Designing a minibinder for methyltransferase-like protein 23

The target is methyltransferase-like protein 23 from Poaceae: METAALASSSTAEVEAGRRADADAAPPRMTTVSKHYFGGASSDRDHDLRVDIVENIEEDYGMFVWPCSVILAEYMWQQRSRFIGSKVVELGAGTSLPGLVAAKVGADVTLTDIAHNTEVLNNIRQVCRLNNVNCSVLGLTWGEWDEPIFDLHPDVILGADVLYDSAKFDDLFATVTFLLENSPGAVFITTYHNRSGHHLIEFSMVKWGLKCIKLLDGFSFLPSSKAASLQGNIQLVEIALAKQKPNCPSAD

The starting binder is: MSRRRRRGGVIVRFSARIALALHRVHRELGLTKEEMIELIELAAEEPNDDAAEAIIERYAEEVRRRKR

Here is the predicted structure of the unmutated complex.
């Protein structure tokens, strides 16, 4: 059974998109979903709107998923904290959290896997649609490519990036490298609590990371958004643990 | 000549073991961007993980001496 996560994401309404390019491969169905923040978070009463291009041609098509909705709402509610900050979003996909960050005044770099040019181009399209000047960067976790050395984020975002434990070492290698480049930086991520929870905690210890904030993802959503979402999703903020471990000595 | 990486340069990927070793040294010593690039390039030139880890440790020891 499919869940229409988009319909719950901010009282957003899905609009069917027109095919934009008659010369391309067989057309894909796309639509623009609207996501509202502030006020009643509705078309008639909001402070912010973000428009997202989604592909709906398949039964399990690419929607804005609950982890992205929850992280985006967090960026909005905590927006004063992110004004002027440097933000990097890992595995941006449809990019809703990073676009909210950009709209509230952060300097945002949106990233997804380097070889997937279709996703990267979709991110660029969504930036144009929302009139934001985000940097878009191909970034494969666990790889050191020249552009990563120029990233100095205050905040790293990752919505639903902790679903495959086989990729945790690659993800955390990238995350820890970025965290070391900016004193006081944090990784803010949303993930499904039931999948790989023990492995997430294990990987955090392995990579010298600590959770500095943990929220039930639904605890801060407006009721209209929470009503149409499903799942057990946590939001955590993760930072480097203290520089020197106290084990085996009690420094 | 500068040793800056250029667009289209070599992409470096390490095993989890070496990535962890790099992370620990980076964190312990607060390596600069230029030191990290230099260390990554040195480690990437080694033929195996044992050799790469040895280079990382030698680099770390040299940096520790400079900070004494």
């Amino acid at each position: 059974m499919e869940t229409a996560a988009l319909a719950s994401s901010s009282t957003a309404e899905v609009e069917a998109g027109r095919r934009a390019d008659a010369d391309a491969a067989p057309p894909r169905m796309t639509t623009v979903s609207k996501h509202y923040f502030g006020g009643a978070s509705s078309d008639r009463d909001h402070d912010l709107r973000v428009d997202i291009v989604e592909n709906i041609e398949e039964d399990y098509g690419m929607f804005v998923w609950p982890c992205s909705v929850i992280l985006a709402e967090y960026m909005w509610q905590q927006r004063s904290r992110f004004i002027g900050s440097k933000v990097v979003e890992l595995g941006a996909g449809t990019s809703l959290p990073g676009l909210v960050a950009a709209k509230v005044g952060a300097d945002v770099t949106l990233t997804d896997i380097a070889h997937n040019t279709e996703v990267l181009n979709n991110i660029r399209q969504v930036c144009r649609l929302n009139n934001v000047n985000c940097s878009v960067l191909g970034l494969t976790w666990g790889e050191w490519d020249e552009p990563i050395f120029d990233l100095h984020p205050d905040v790293i975002l990752g919505a639903d990036v902790l679903y495959d434990s086989a990729k945790f070492d690659d993800l955390f290698a990238t995350v820890t490298f970025l965290l070391e480049n900016s004193p006081g930086a944090v990784f803010i991520t949303t993930y499904h609590n039931r999948s790989g929870h023990h492995l997430i905690e294990f990987s955090m210890v392995k990579w010298g990371l600590k959770c500095i904030k943990l929220l039930d993802g639904f605890s801060f959503l407006p009721s209209s958004k929470a009503a149409s979402l499903q799942g057990n999703i946590q939001l955590v903020e993760i930072a480097l643990a203290k520089q020197k471990p106290n084990c085996p000595s009690a420094d | 000549m500068s040793r800056r990486r250029r667009r289209g340069g070599v992409i470096v990927r390490f095993s989890a073991r070496i990535a962890l070793a790099l992370h620990r040294v980076h964190r312990e010593l607060g390596l600069t961007k230029e030191e990290m690039i230099e260390l990554i390039e040195l480690a990437a030139e080694e033929p195996n993980d044992d050799a790469a880890e040895a280079i990382i440790e030698r680099y770390a020891e040299e940096v520790r001496r400079r900070k004494r």

All structures and binding outcomes here are computed predictions rather than measurements.

Compared with the starting binder, the first baseline, does the Arg7→Glu/Phe14→Tyr design bind better?

Prediction: No, modelled binding declines sharply. Binder loop position 7 loses its faint contact with target Glu146, while Tyr14 rests on target Trp144 as phenylalanine did. Binder Arg4 and Arg6 gain salt bridges, but binder His23 loses a hydrogen bond to the target backbone. Either an acid near an acidic patch or the added hydroxyl could be responsible.

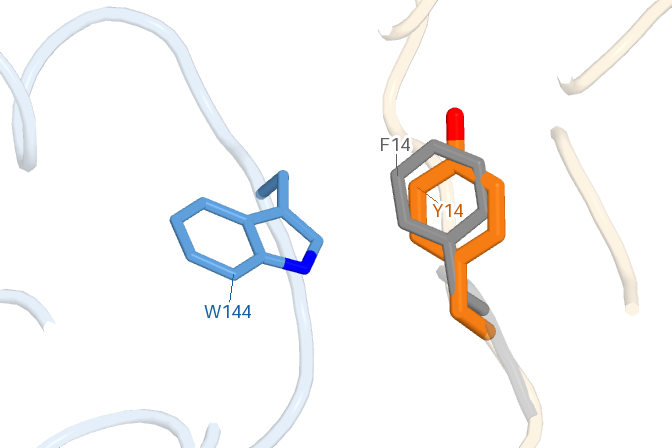
Phe14→Tyr beside target Trp144, with the old side chain gray, the new one orange and the target blue. The close-ups each come from a single predicted structure, whose polar contacts are dashed; the discussion ignores those that don't recur across predictions.

If only stronger binders are worth keeping, does Ala19→Arg/Leu20→Ala qualify?

Prediction: It doesn't; expected binding falls steeply. In the baseline's first helix, Ala19 sits against target Trp144, and Leu20 against target Lys206 and Trp207. The new design cannot be placed reliably, so crowding by arginine and lost hydrophobic contact are only possible explanations.

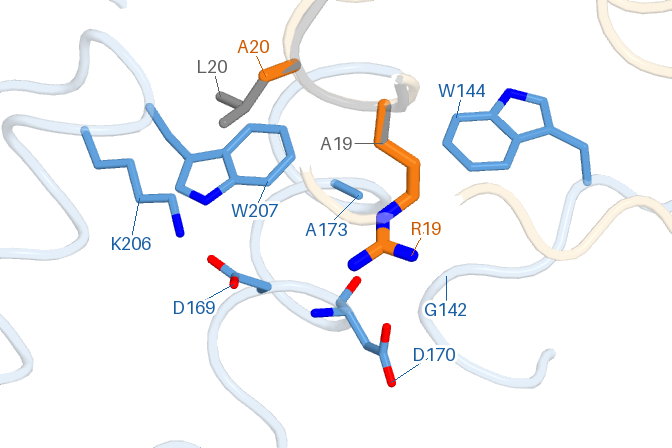
Ala19→Arg/Leu20→Ala laid onto the baseline pose, near target Trp144, Asp169, Asp170, Lys206 and Trp207.

Does Val10→Leu weaken or strengthen the binder's grip?

Prediction: It strengthens the computed grip, and this design becomes the baseline. On the binder's second strand, valine grazes target Trp144, while the longer leucine grazes both Trp144 and Asp145. Such light contacts do not fully explain the gain.

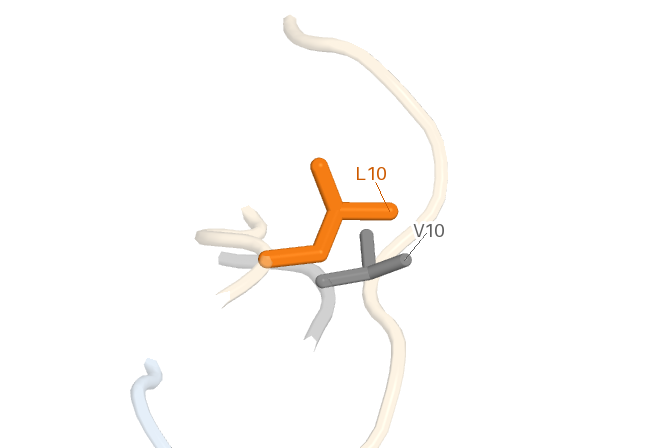
Val10→Leu, with no target residue near enough to be drawn.

Does Arg13→Glu/Leu20→Val improve on the baseline?

Prediction: No, predicted binding is far weaker. Binder Arg13, on the second strand, has a hydrogen bond to the backbone of target Trp141 and a salt bridge to target Asp170. After the swaps the binder sits differently, with Glu13 pairing with target Lys34 and Val20 meeting target Leu229. The reversed charge, the shorter side chain or both may undermine the original fit.

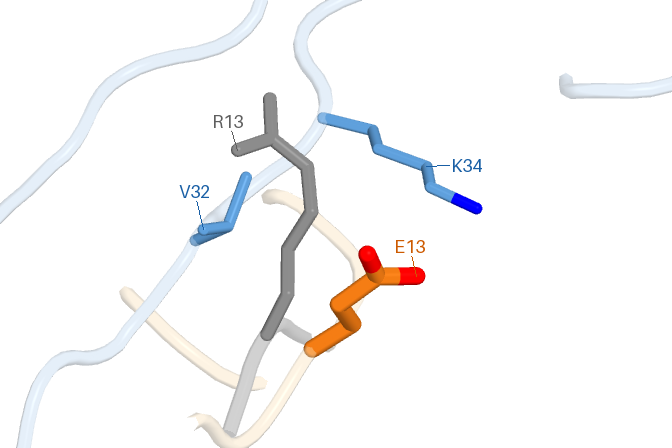
Arg13→Glu near target Val32 and Lys34, with the old binder laid onto the new pose.

Does Leu20→Gly qualify as a swap that improves binding?

Prediction: It doesn't; computed binding drops greatly, and no dependable arrangement of the complex emerges. Glycine removes the binder side chain that lies against target Lys206 and Trp207. That nonpolar contact probably matters, though glycine may also destabilize the helix.

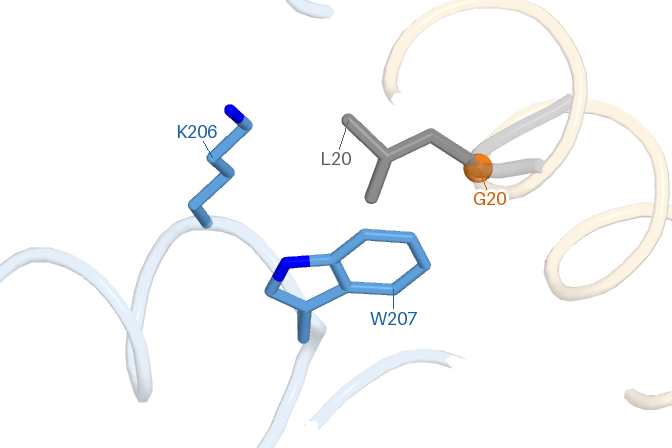
Leu20→Gly with target Lys206 and Trp207.

Is the grip tighter or looser with Val12→Ile/Arg13→Gln?

Prediction: The modelled grip is much looser. Binder position 12 keeps its backbone hydrogen bond with target Trp144. Binder Gln13, however, merely leans on target Glu143, losing arginine's links to target Trp141 and Asp170. Losing the long, positive side chain is the likelier cause, although the bulkier isoleucine cannot be ruled out.

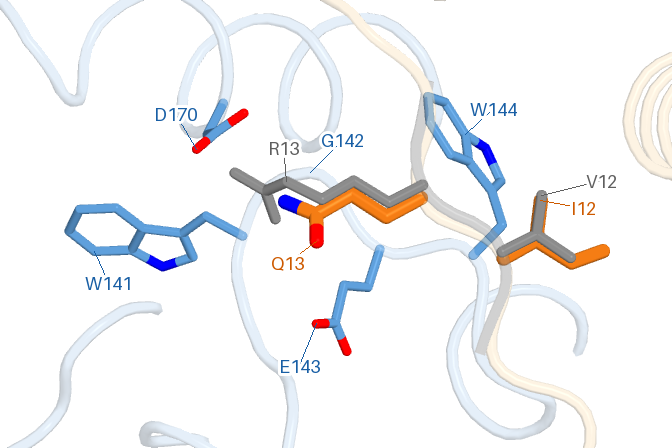
Val12→Ile/Arg13→Gln with target Trp141, Gly142, Glu143, Trp144 and Asp170.

Set against the baseline, does the Leu10→Glu design bind better?

Prediction: No, binding is expected to decline. The binder's leucine brushes target Trp144 and Asp145, whereas glutamate finds no lasting partner. A negative charge plausibly suits this acidic target loop poorly.

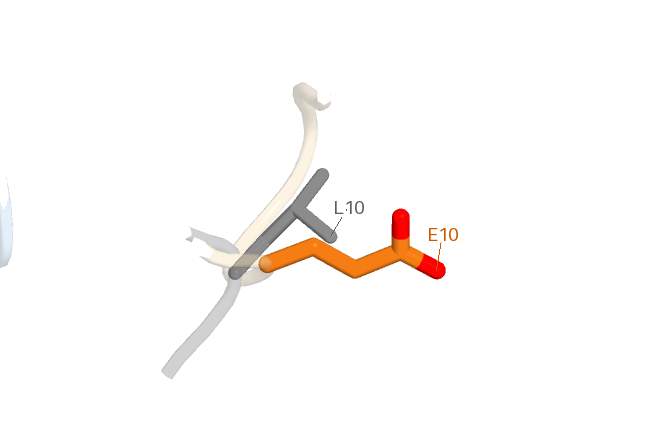
Leu10→Glu, with no target residue close enough to show.

With room only for improvements, does Ala19→Asn/Gly30→Arg earn a place?

Prediction: It does; predicted binding rises greatly, making this the baseline. Where alanine simply touches target Trp144, binder Asn19 hydrogen-bonds to it and also meets target Ala173. Binder loop residue Arg30 skims target Glu180, where glycine has no stable contact. Binder Leu22 and Met36 also gain contact with target Trp144, and Met36 with target Phe149. A compact amide may suit this site, but neither swap is tested alone.

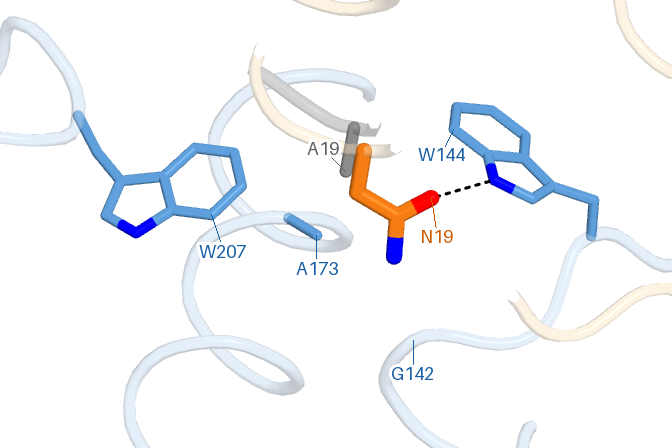
Ala19→Asn with target Gly142, Trp144, Ala173 and Trp207.

Does His23→Leu/His26→Phe loosen or tighten the hold on the target?

Prediction: It tightens the computed hold, and both first-helix swaps join the baseline. Binder Leu23 gives up histidine's hydrogen bonds to target Thr176 and Trp207, but stays against both and adds target Phe177. Binder Phe26 keeps contact with target Phe177 and Glu180 and reaches Asn181 as well. Better hydrophobic packing may outweigh the lost bonds, helped perhaps by a new salt bridge from binder Arg6 to target Asp145.

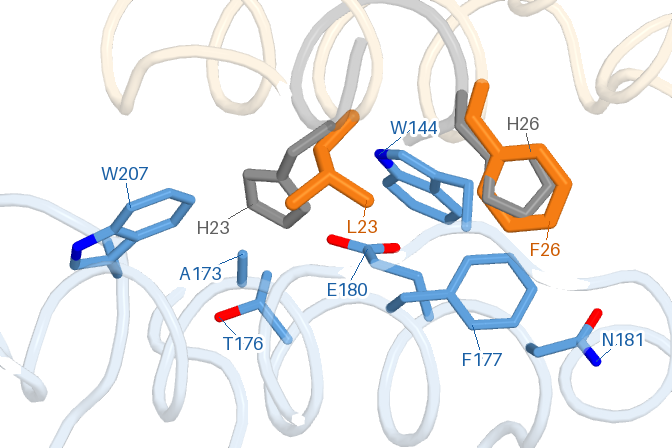
His23→Leu/His26→Phe with target Thr176, Phe177, Glu180, Asn181 and Trp207.

Does Arg30→Gln give better binding than the baseline?

Prediction: No, modelled binding is on a par, so the baseline stays. This binder loop position trades a glancing contact with target Lys244 for one with target Pro245, suggesting that its positive charge adds little.

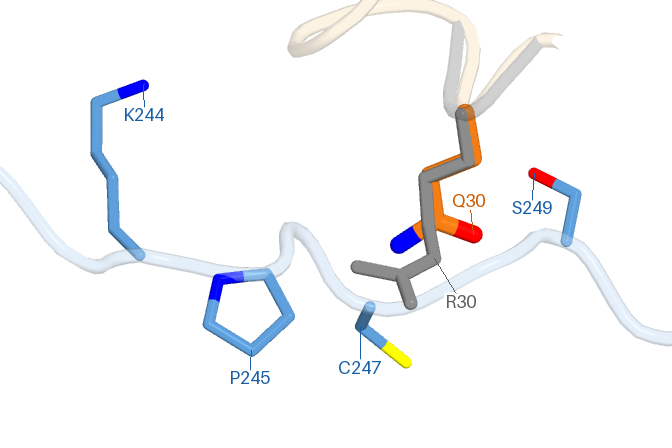
Arg30→Gln with target Lys244, Pro245, Cys247 and Ser249.

If a design must bind better to be kept, does Ala16→Arg/Arg27→Asp qualify?

Prediction: It doesn't; expected binding is flat. On the binder's first helix, Arg16 adds a salt bridge to target Asp169, which alanine only touches, but approaches the positive target Lys206. Binder Asp27 replaces a salt bridge to target Glu180 with one to target Lys242, while remaining near the negative Glu180. Attraction and repulsion may cancel.

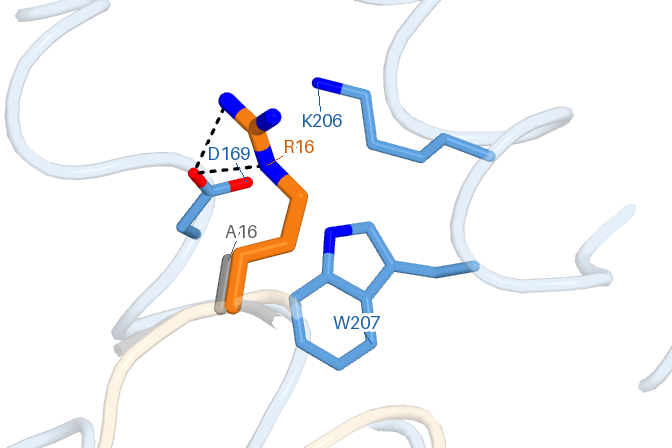
Ala16→Arg with target Asp169, Lys206 and Trp207.

Does Phe14→Trp/Phe26→Leu strengthen or weaken the grip?

Prediction: It weakens the predicted grip. Binder Trp14 still lies against target Trp144, while Leu26 keeps target Phe177 and Glu180 but loses Asn181. Binder Arg13 loses its salt bridge to target Glu143, although binder Arg30 gains one to target Glu180. The larger ring at 14 may disturb its neighbour, but the two swaps are not separated here.

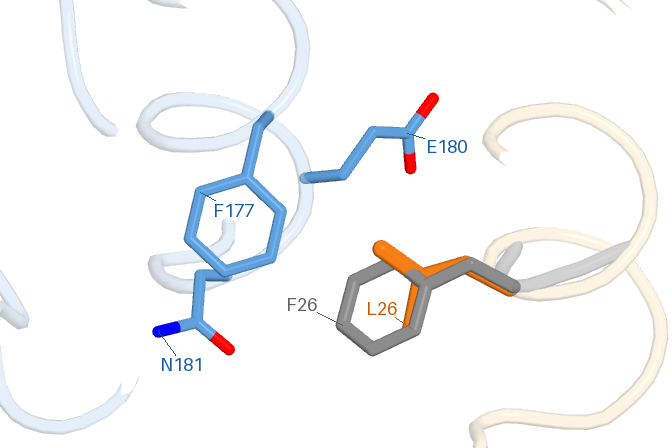
Phe26→Leu with target Phe177, Glu180 and Asn181.

Compared with the baseline, does Arg6→Phe improve binding?

Prediction: No, computed binding is about equal. On the binder's first strand, a salt bridge to target Asp145 gives way to ring contact with target Glu146, and binder Arg4 loses its pairing with target Glu143. These salt bridges appear replaceable.

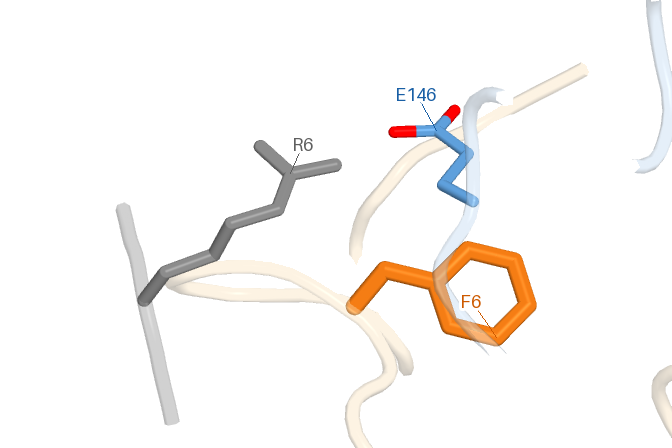
Arg6→Phe beside target Glu146, with the old binder laid onto the new pose.

Does Ile40→Glu make the cut as a stronger binder?

Prediction: It doesn't; modelled binding goes down. Ile40, on the binder's second helix, contacts target Trp144 and Phe149, but glutamate retains only Trp144. Binder Val12 and Arg13 also lose their hydrogen bonds to the target backbone. A charge on this aromatic patch probably costs hydrophobic packing and unsettles the strand.

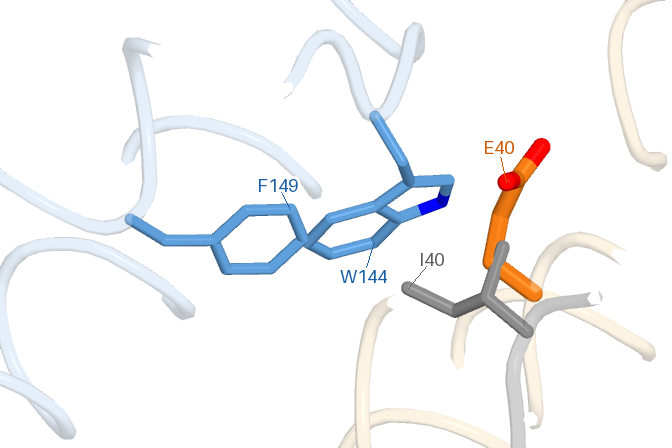
Ile40→Glu with target Trp144 and Phe149.

Is the hold weaker or stronger with Arg6→His/Ile37→Val?

Prediction: Neither, the expected hold is essentially unchanged. Binder His6 loses arginine's salt bridge to target Asp145 and finds no regular partner. On the binder's second helix, Val37 still reaches target Phe149, though binder Met36 no longer does. A smaller hydrophobic residue seems sufficient at 37.

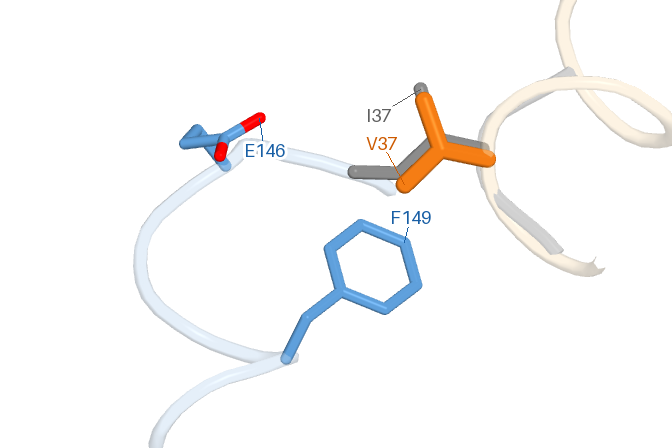
Ile37→Val with target Glu146 and Phe149.

Does the Leu10→Phe design bind better than the baseline?

Prediction: No, predicted binding is comparable. Binder Phe10 settles against target Trp144 and Phe149, where leucine only grazes Trp144. The contacts do not explain why this extra packing brings no gain.

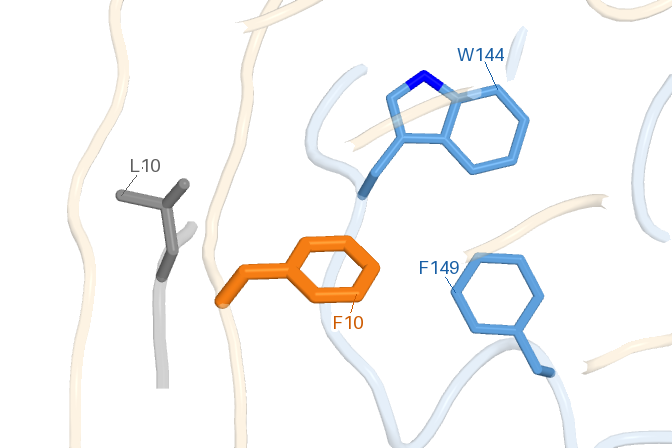
Leu10→Phe with target Trp144 and Phe149.

When only gains count, does Leu10→Glu/Leu20→Glu qualify?

Prediction: It doesn't; computed binding falls. Binder Glu10 loses touch with target Trp144, and binder Arg4 and Arg6 lose their salt bridges to the acidic target loop. Binder Glu20 stays against target Lys206 and Trp207 and adds a salt bridge to the lysine. Since Leu10→Glu is unfavorable alone in an earlier baseline, the decline cannot be pinned on position 20.

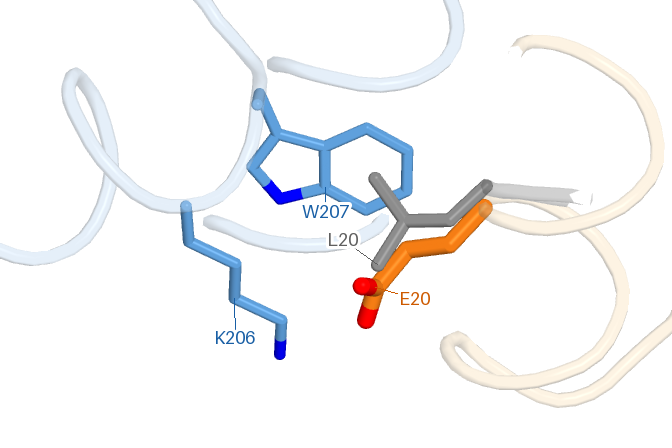
Leu20→Glu with target Lys206 and Trp207.

Does Phe26→Leu/Arg30→Lys weaken or strengthen the grip?

Prediction: Neither, the modelled grip stays much the same. Binder Leu26 loses target Asn181 but retains Phe177 and Glu180, and binder Lys30 drops arginine's faint contact with target Lys244. Leucine seems adequate at 26, which points toward Phe14→Trp as the cause of the earlier Phe14→Trp/Phe26→Leu decline.

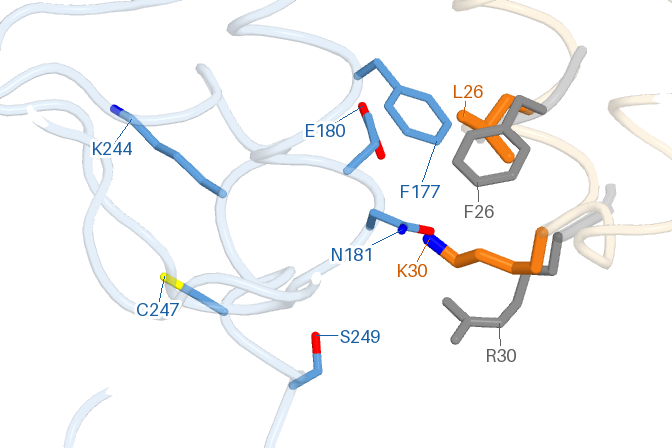
Phe26→Leu/Arg30→Lys with target Phe177, Glu180, Asn181 and Lys244.

The best design overall carries Val10→Leu/Ala19→Asn/His23→Leu/His26→Phe/Gly30→Arg. It is predicted to bind far better than the starting binder, through a confidently modelled interface.

Its sequence is: MSRRRRRGGLIVRFSARINLALLRVFRELRLTKEEMIELIELAAEEPNDDAAEAIIERYAEEVRRRKR

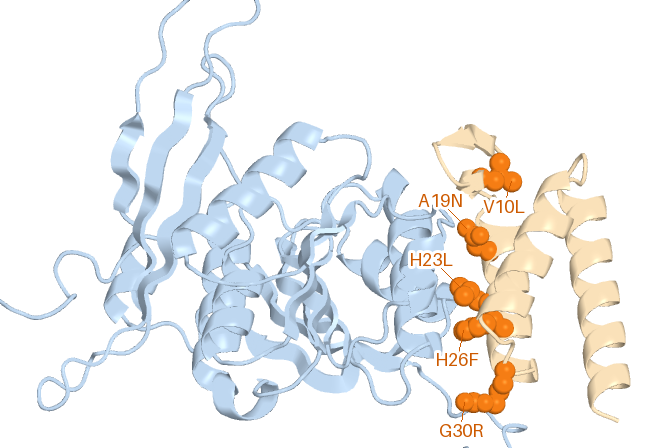
The whole final complex, with the target pale blue, the binder pale orange and the side chains that differ from the start as orange spheres.

The predictions favor a binder that covers the target's aromatic residues with mostly nonpolar side chains. Binder Phe14, Met36, Ile37 and Ile40 cover the patch formed by target Trp144 and Phe149, while binder Leu20, Leu23 and Phe26 cover the region around target Phe177 and Trp207. Leucine or phenylalanine suits binder positions 10 and 26, and valine appears adequate at 37.

The favored polar contacts are the backbone pairing of binder Val12 with target Trp144, the links from binder Arg13 to target Trp141, Glu143 and Asp170, and probably the hydrogen bond from the compact binder Asn19 to target Trp144. Binder Lys33 complements target Glu146 and Asp150, while binder positions 6 and 30 tolerate losing their charge.

The predictions argue against glutamate at binder positions 10 and 40 and glycine at 20. With less certainty, because these swaps come in pairs, they also disfavor replacing binder Arg13, enlarging Phe14, shortening Leu20, or placing glutamate at 7 or arginine at 19.